The starting design, a 126-residue nanobody, had no reliably modelled position on its target, a betaproteobacterial 3-hydroxyacyl-(acyl-carrier-protein) dehydratase. All structures and binding effects described here were computed, and none was measured experimentally.

Target sequence: MIHETSVTVAADHPAFAGHFPGRPILPGVVLLGWAAKALGDVLGRTVPPCDIASAKFLRPVAPGTRLVIRLTQQPSGAWRFDIVDGSDAVATGSLKVPAA

Starting nanobody: QVQLQESGGGLVQAGGSLRLSCAASGNTYRLSVYGWYRQAPGKERELVASILLGVLRKYADSVKGRFTISRDNAKNTVYLQMNSLKPEDTAVYYCAAATLANLDGFIVDDDAYQYWGQGTQVTVSS

In silico complex, binder last:
């Protein structure tokens, strides 16, 4: 089952300050934070600290971009995330959630 | 301005446990990532574990299942629980931290971390 939600990158997001002058690029840590929050919403609870099994940052993200976060539970029980800008992959990876 | 202070290192027998602490002081409210690094004599410094935004954890393959990173939100303190210690875990362990503004899109690279502690020695005897 695929779960989707969307996030628009605020043009005034504080992560753009100093990163980088004249070339604002969203840090990958913000993308991971949004994936973890989206997973918490899917699970109906605050996600406890979870393991990043993998993460790849494929494309830079500029202010104003609308992203879609896709979550798919794998047979192992881990959660794959795919963050896309239209048809372009922005970030991919997987999260392992400890048993409650 | 942020200061990091490690504690909890020492000498322990193989198979034993230690808990390292990293107390953060100063202007800490913007810190988004904490990491534990270690450096053995003659080796490059390596990431052991990191915790991002208080919820996401990453571990080196050599420590998975044995070490646990955690954060006490109220105390601005990060812990590294080290179980089933092996002689190859012997190293100086460093706490590191970064804000979002200091990150270049990396979570695990040394150059993303702007603040470092002085280190604490962990020695695991066989």
């Amino acid at each position: 089952m695929i779960h989707e939600t969307s996030v628009t990158v605020a043009a005034d997001h504080p992560a753009f300050a100093g990163h980088f002058p004249g070339r604002p690029i969203l840090p990958g840590v913000v993308l991971l934070g949004w994936a973890a929050k989206a997973l918490g919403d899917v699970l109906g609870r605050t996600v406890p600290p979870c393991d990043i099994a993998s993460a790849k940052f494929l494309r830079p993200v500029a202010p104003g971009t609308r992203l879609v976060i896709r979550l798919t539970q794998q047979p192992s029980g881990a959660w794959r995330f795919d963050i896309v800008d239209g048809s372009d992959a922005v970030a991919t990876g997987s999260l392992k959630v400890p048993a409650a | 301005q942020v200061q990091l202070q490690e504690s909890g290192g020492g000498l322990v027998q193989a198979g034993g446990s230690l808990r390292l602490s990293c107390a953060a002081s100063g202007n800490t409210y913007r810190l988004s990532v904490y990491g534990w690094y270690r450096q053995a004599p003659g080796k490059e410094r390596e990431l052991v574990a990191s915790i991002l935004l208080g919820v996401l954890r990453k571990y080196a393959d050599s420590v998975k299942g044995r070490f646990t990173i955690s954060r006490d939100n109220a105390k601005n303190t990060v812990y590294l629980q080290m179980n089933s210690l092996k002689p190859e875990d012997t190293a100086v362990y460093y706490c590191a931290a970064a804000t979002l503004a200091n990150l270049d899109g990396f979570i695990v690279d040394d150059d993303a971390y702007q603040y470092w502690g002085q280190g604490t020695q962990v020695t695991v005897s066989s």

Numbering runs sequentially along each chain, without an antibody scheme, and residues belong to the nanobody unless marked as the target's. Each variant was made from and compared with the best design so far, called the parent sequence.

The first swap, G105D, replaced a CDR3 glycine that had no assignable contacts. It appeared to leave predicted affinity where it was. The added carboxylate did not settle the nanobody into a defined position, and the parent sequence was kept.

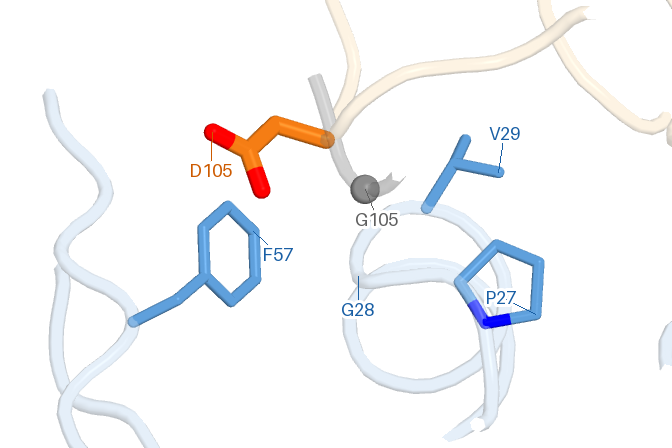
G105D near target P27, G28, V29 and F57, with the old residue gray, the new one orange and the target blue. These views use one predicted model apiece and draw its polar contacts as dashes; some don't hold up in repeat predictions, and the text doesn't count them.

In CDR2, L56Y exchanged a leucine, also without known partners, for a larger aromatic residue. The expectation from modelling was weaker binding. The placement remained uncertain, so contacts offered no explanation, and leucine stayed.

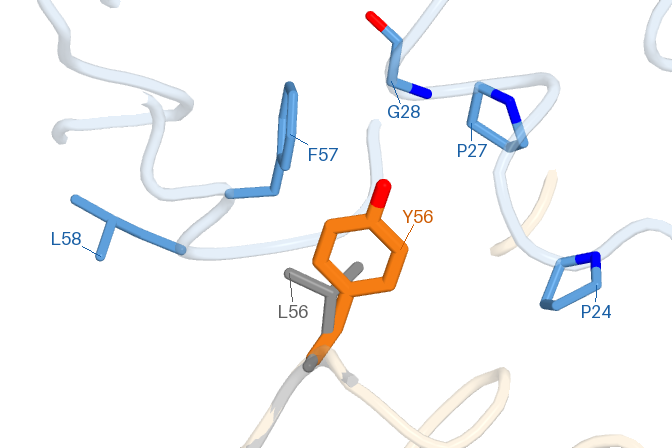
L56Y near target P24, P27, F57 and L58, with the old binder laid onto the new pose.

The next variant combined L52V and Y59D in CDR2 with G105S in CDR3, all at positions lacking established contacts. Relative to the parent sequence, the set was predicted to be detrimental. No dependable pose emerged, no single swap could be blamed, and all were dropped.

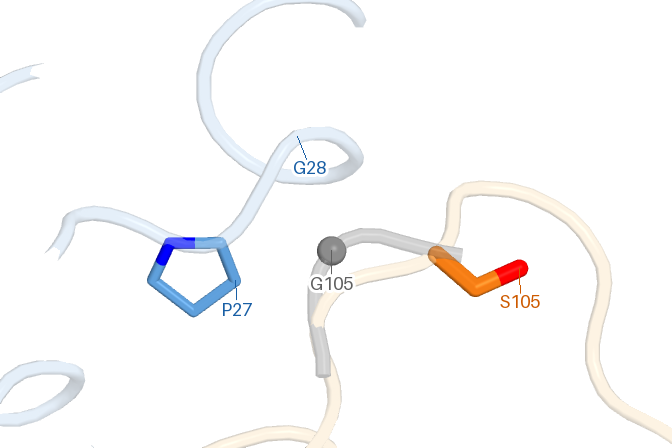
G105S beside target P27 and G28.

L52Y put an aromatic ring in place of the CDR2 leucine, whose partners were still undefined. Predicted affinity came out higher. The nanobody now adopted a credible pose, with Y52 against V29 in a target helix. The broad ring probably supplied a nonpolar anchor, and this variant became the parent sequence.

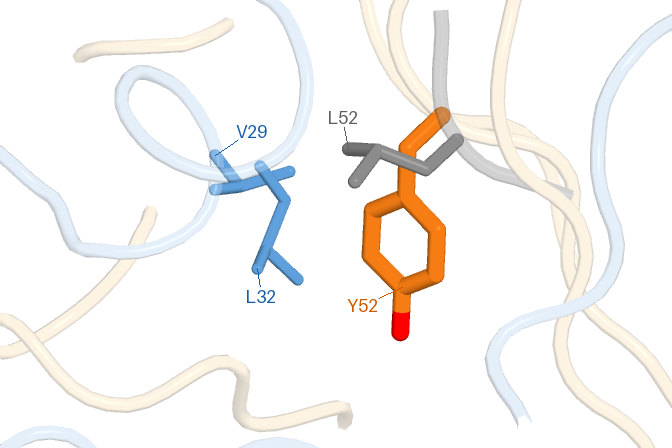
L52Y beside target V29 and L32.

Y52W enlarged the ring that rested on target V29. Binding was expected to be about unchanged. Tryptophan reached target V29, L32 and I52, and L56 gained target A36 and L95, but V108 lost target L32 and F57. These gains and losses may have cancelled, and tyrosine was retained.

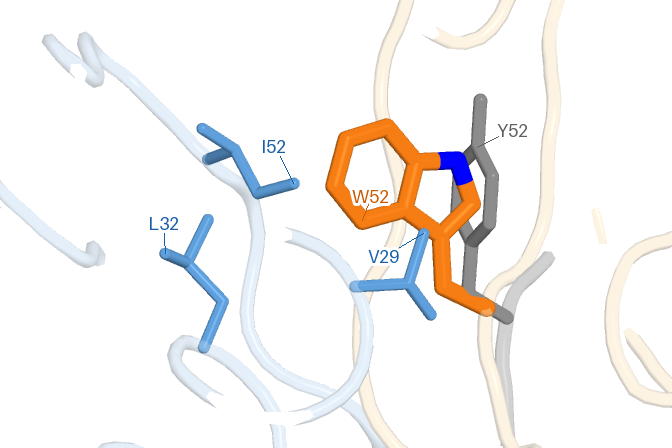
Y52W among target V29, L32 and I52.

L53V shortened the neighboring CDR2 residue, which also lay against target V29. The model rated this as detrimental to binding and could no longer place the nanobody reliably. Valine may have been too short to cover the helix surface, and it was not adopted.

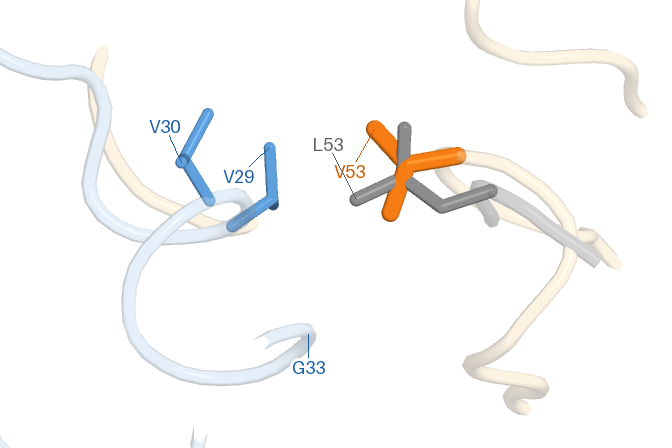
L53V near target V29, V30 and G33.

R57W replaced a CDR2 arginine that touched target P49, formed backbone hydrogen bonds with target C50 and I52, and made a salt bridge to target D51. Predicted affinity fell sharply, and the defined pose was lost. Tryptophan cannot pair with a carboxylate as arginine does, which probably undermined the attachment to this target strand. Arginine stayed.

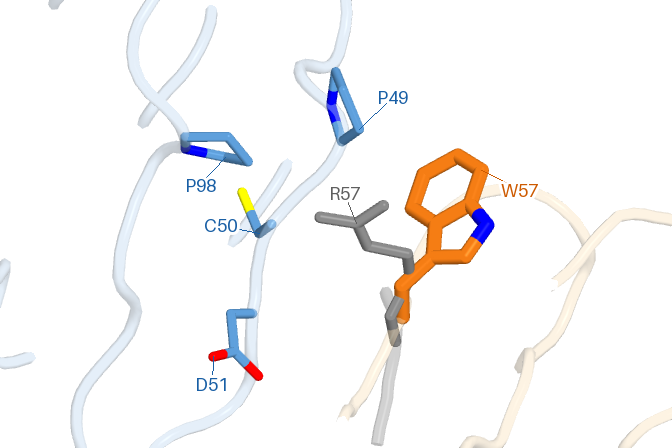
R57W near target P49, C50, D51 and P98.

G105R added a long, charged side chain where the glycine backbone had hydrogen-bonded to target H19. Modelling suggested essentially unchanged binding. The arginine found no lasting partner, while V55, F106 and V108 lost contact with target A36, P60 and L32, respectively. Those contacts seemed to matter little, and the parent sequence stood.

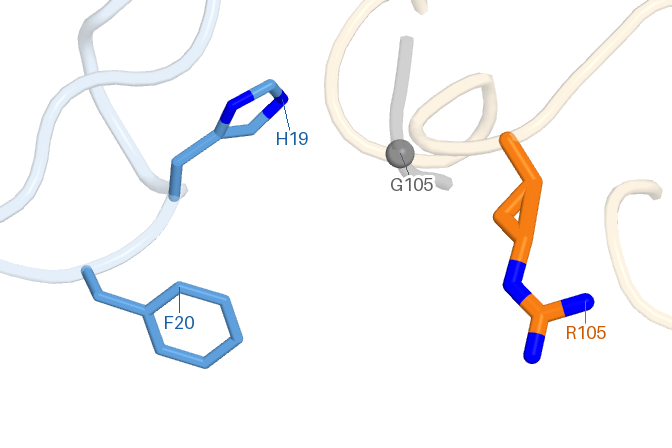
G105R near target H19 and F20.

L53F, F106Q and I107E were introduced together. L53 had contacted target V29, F106 had lain across target I25, F57, R59 and P60, and I107 had only grazed target F57. The combination was predicted to benefit binding and became the parent sequence.

F53 covered target V29, V30 and G33, whereas Q106 merely brushed target I25 and F57, and E107 had no stable partner. L56 gained target A36, while the V55 contact with that alanine, the G105 bond to target H19 and the V108 contact with target L32 disappeared. A ring lying over the small target glycine was a plausible source of the gain, although no variant isolated it.

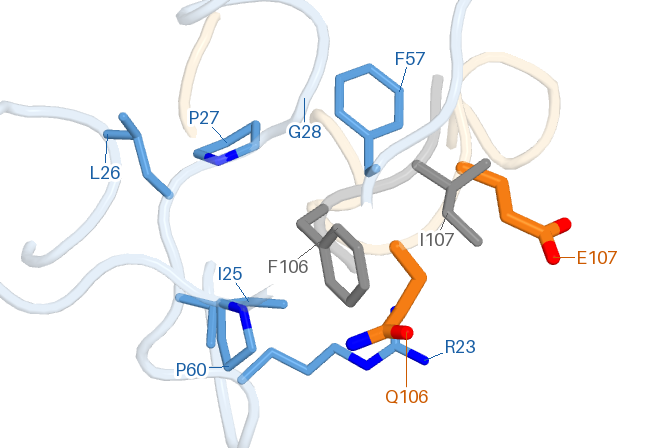
F106Q and I107E near target I25, P27, F57 and P60.

L56H placed a polar ring where leucine nestled among target L32, A36 and I52. It appeared to leave predicted affinity much lower, with no dependable pose. This nonpolar patch probably offered little to satisfy the histidine nitrogens, and the swap was discarded.

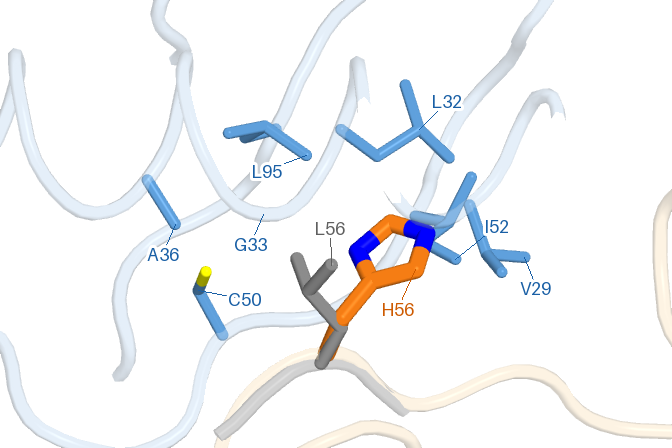
L56H near target L32, A36, I52 and L95, with the variant laid onto the earlier design's pose.

Another variant combined R57V, Y59F and G105F. R57 had held target P49 through I52, including the D51 salt bridge, while Y59 lightly touched target D51 and G105 skimmed target L26, P27 and G28. Binding was expected to weaken greatly, and the placement became uncertain. Loss of the arginine was a likely contributor, given R57W, but the other swaps could not be cleared. None was kept.

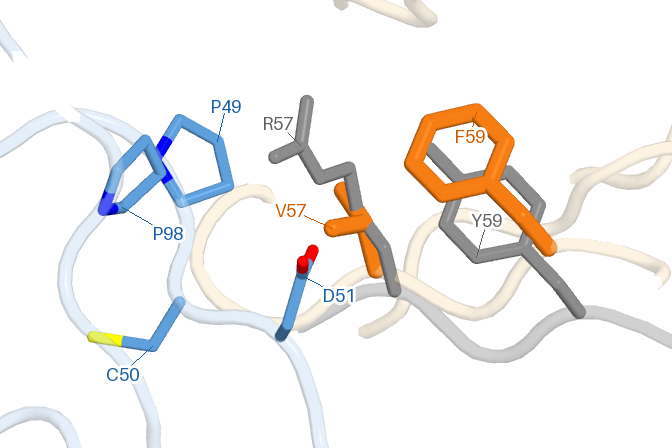
R57V and Y59F near target P49, C50 and D51.

V55I lengthened a CDR2 residue whose backbone hydrogen-bonded to that of target C50. Relative to the parent sequence, it was predicted to be neutral. Isoleucine preserved the bond, as might be expected of a main-chain interaction, and valine remained in the parent sequence.

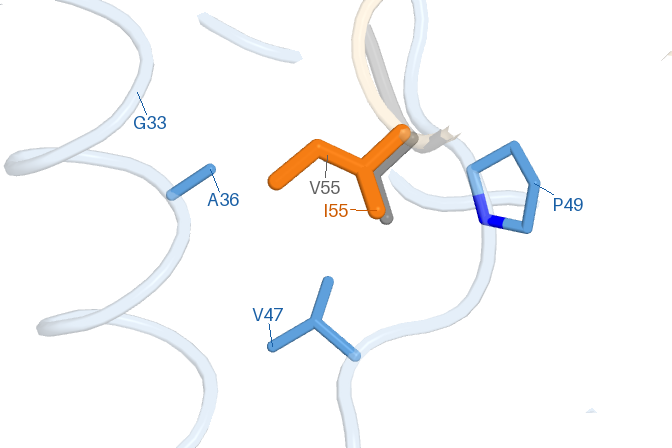
V55I near target G33, A36, V47 and P49.

Y52F, R57Y and L103F altered the ring on target V29, the arginine paired with target D51, and a CDR3 leucine at the fringe of target P27 and V29. Predicted affinity came out far lower, and no reliable pose remained. The missing salt bridge again offered an explanation, though the lost tyrosine hydroxyl or the added CDR3 bulk may have contributed. The variant was set aside.

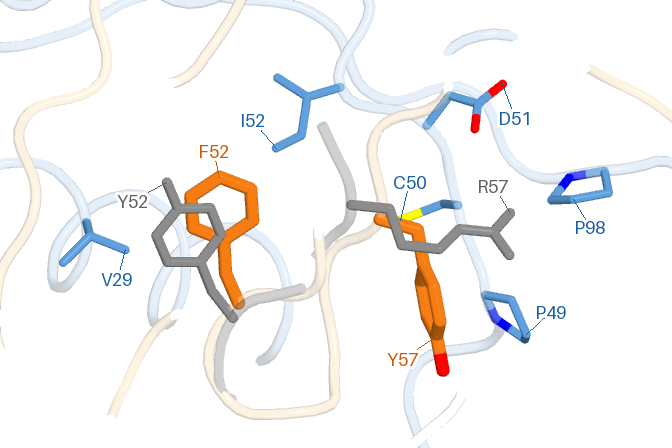
R57Y and Y52F near target V29, P49, D51 and I52.

V55I was then combined with K58N and D104R. V55 had bonded to the target C50 backbone, K58 had just reached target I52, and D104 had no consistent contact. Modelling indicated much stronger binding, and all three swaps entered the parent sequence.

I55 and N58 kept their predecessors' contacts, while R104 now lay against target H19. Y52 gained target L32, R57 packed more closely with target C50, and Q106 formed a backbone hydrogen bond with target G28. Since V55I alone had been neutral, the gain probably involved one or both of the other swaps, perhaps through R104 steadying CDR3 against the target's H19 loop.

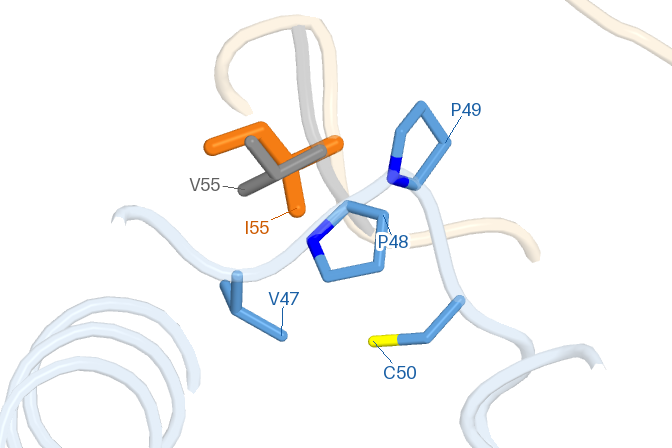
V55I beside target V47, P48, P49 and C50.

Y52W was revisited in this background, where tyrosine already contacted target V29, L32 and I52. Here it was predicted to be detrimental. Tryptophan touched the same residues, and V33 and L103 gained target V29, but R57 lost its packing against target C50. With no new surface to reach, the larger ring may simply have disturbed the strand pairing. Tyrosine stayed.

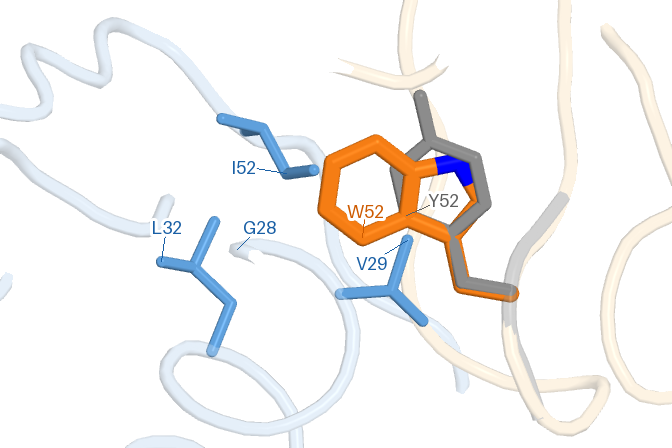
Y52W among target G28, V29, L32 and I52.

The following variant carried I55V, L100Y and L103F. I55 had bonded to the target C50 backbone, and in CDR3, L100 had rested on target A15 and V30 and L103 on target P27. The swaps appeared to leave predicted affinity much lower, and they were not kept.

The pose shifted, although V55 retained the backbone bond. Y100 spread over target H13, A15, P27, V29 and V30, F103 met target G28, V29, L32 and F57, and N102 reached target H19. However, A101 lost its hydrogen bond to target H19, and Q106 lost both its bond to target G28 and its contact with target F57. The rings may have gained surface at the cost of displacing the loop.

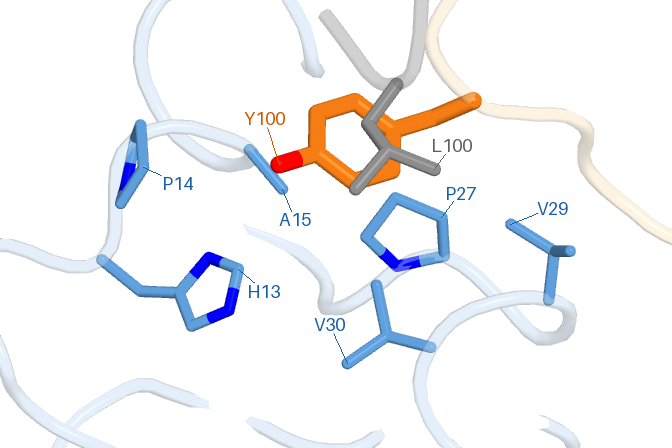
L100Y near target H13, A15, P27, V29 and V30.

F53H substituted a polar ring for the phenyl group covering target V29 and G33. Binding was expected to be far weaker. Histidine held no steady contact, and Y52 moved from target L32 and I52 toward target V30 and G33. L56 lost target L95, while L100 picked up target P14. The helix face apparently needed a nonpolar cover, so phenylalanine was retained.

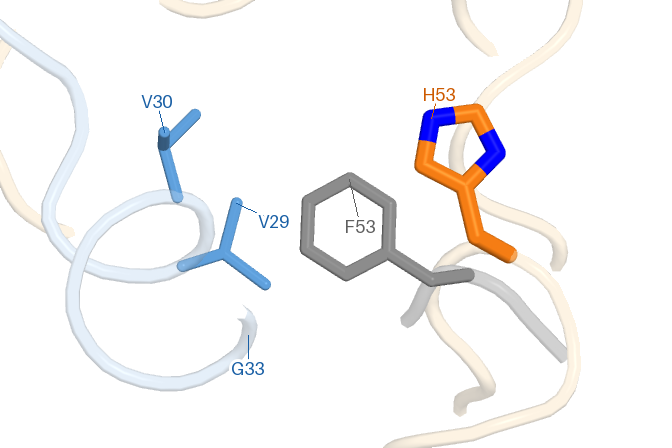
F53H near target V29, V30 and G33.

I55V, L56S and V108L were tested together. I55 had supplied the backbone bond to target C50, L56 had sat among target L32, A36, I52 and L95, and V108 in CDR3 had grazed target V29. The set was predicted to be strongly detrimental, gave no trustworthy placement and was dropped. A small, polar serine would leave the hydrophobic patch unfilled, making it the likeliest cause, though it was not tested alone.

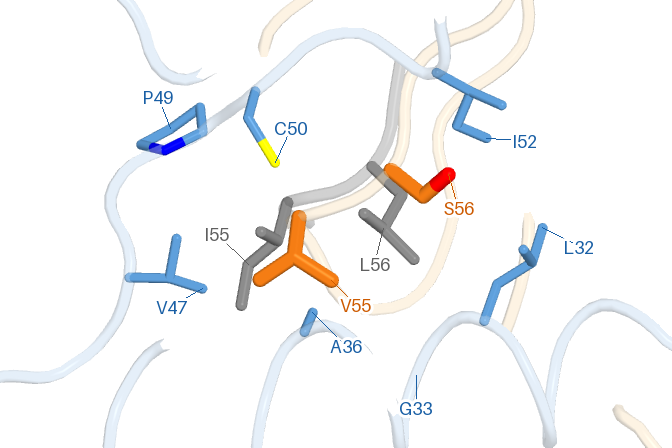
L56S and I55V near target L32, A36, C50 and I52, with the variant laid onto the earlier design's pose.

L103I moved the branch point of the side chain resting on target P27. Predicted affinity came out higher, and the swap was kept. Isoleucine touched the same proline, so the contacts did not explain the gain, although its branching near the backbone may have stiffened the loop.

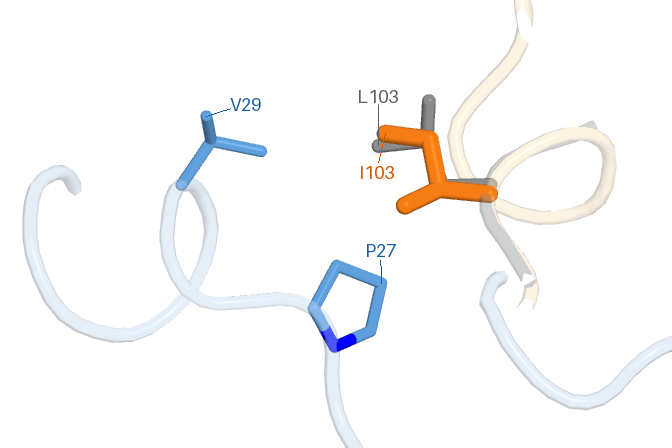
L103I beside target P27 and V29.

This last variant was the best overall, with a confidently modelled interface and far stronger predicted binding than the start. It carried L52Y, L53F, V55I, K58N, L103I, D104R, F106Q and I107E.

Final nanobody: QVQLQESGGGLVQAGGSLRLSCAASGNTYRLSVYGWYRQAPGKERELVASIYFGILRNYADSVKGRFTISRDNAKNTVYLQMNSLKPEDTAVYYCAAATLANIRGQEVDDDAYQYWGQGTQVTVSS

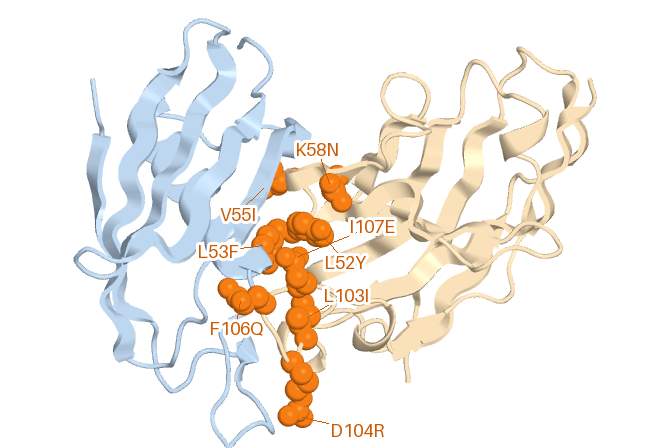
The final complex, with the target pale blue, the nanobody pale orange and the side chains that differ from the start as orange spheres.

The predictions favored a CDR2 that both covered the target's nonpolar helix face and paired with the adjacent strand. That meant tyrosine at 52 against target V29, L32 and I52, phenylalanine at 53 over target V29 and G33, and leucine at 56 among target L32, A36, I52 and L95. Arginine at 57 joined a salt bridge to target D51 with backbone bonds to target C50 and I52. Position 55 bonded through its backbone and accepted valine or isoleucine.

In CDR3, the favored design placed aliphatic side chains at 100, against target A15 and V30, and at 103, where isoleucine suited target P27. A101 and R104 engaged target H19, and Q106 hydrogen-bonded to the backbone of target G28 and R59, although their individual contributions were not isolated. The predictions argued against replacing R57, putting polar residues at 53 or 56, shortening 53, enlarging 52 beyond tyrosine, or placing aromatic rings at both 100 and 103.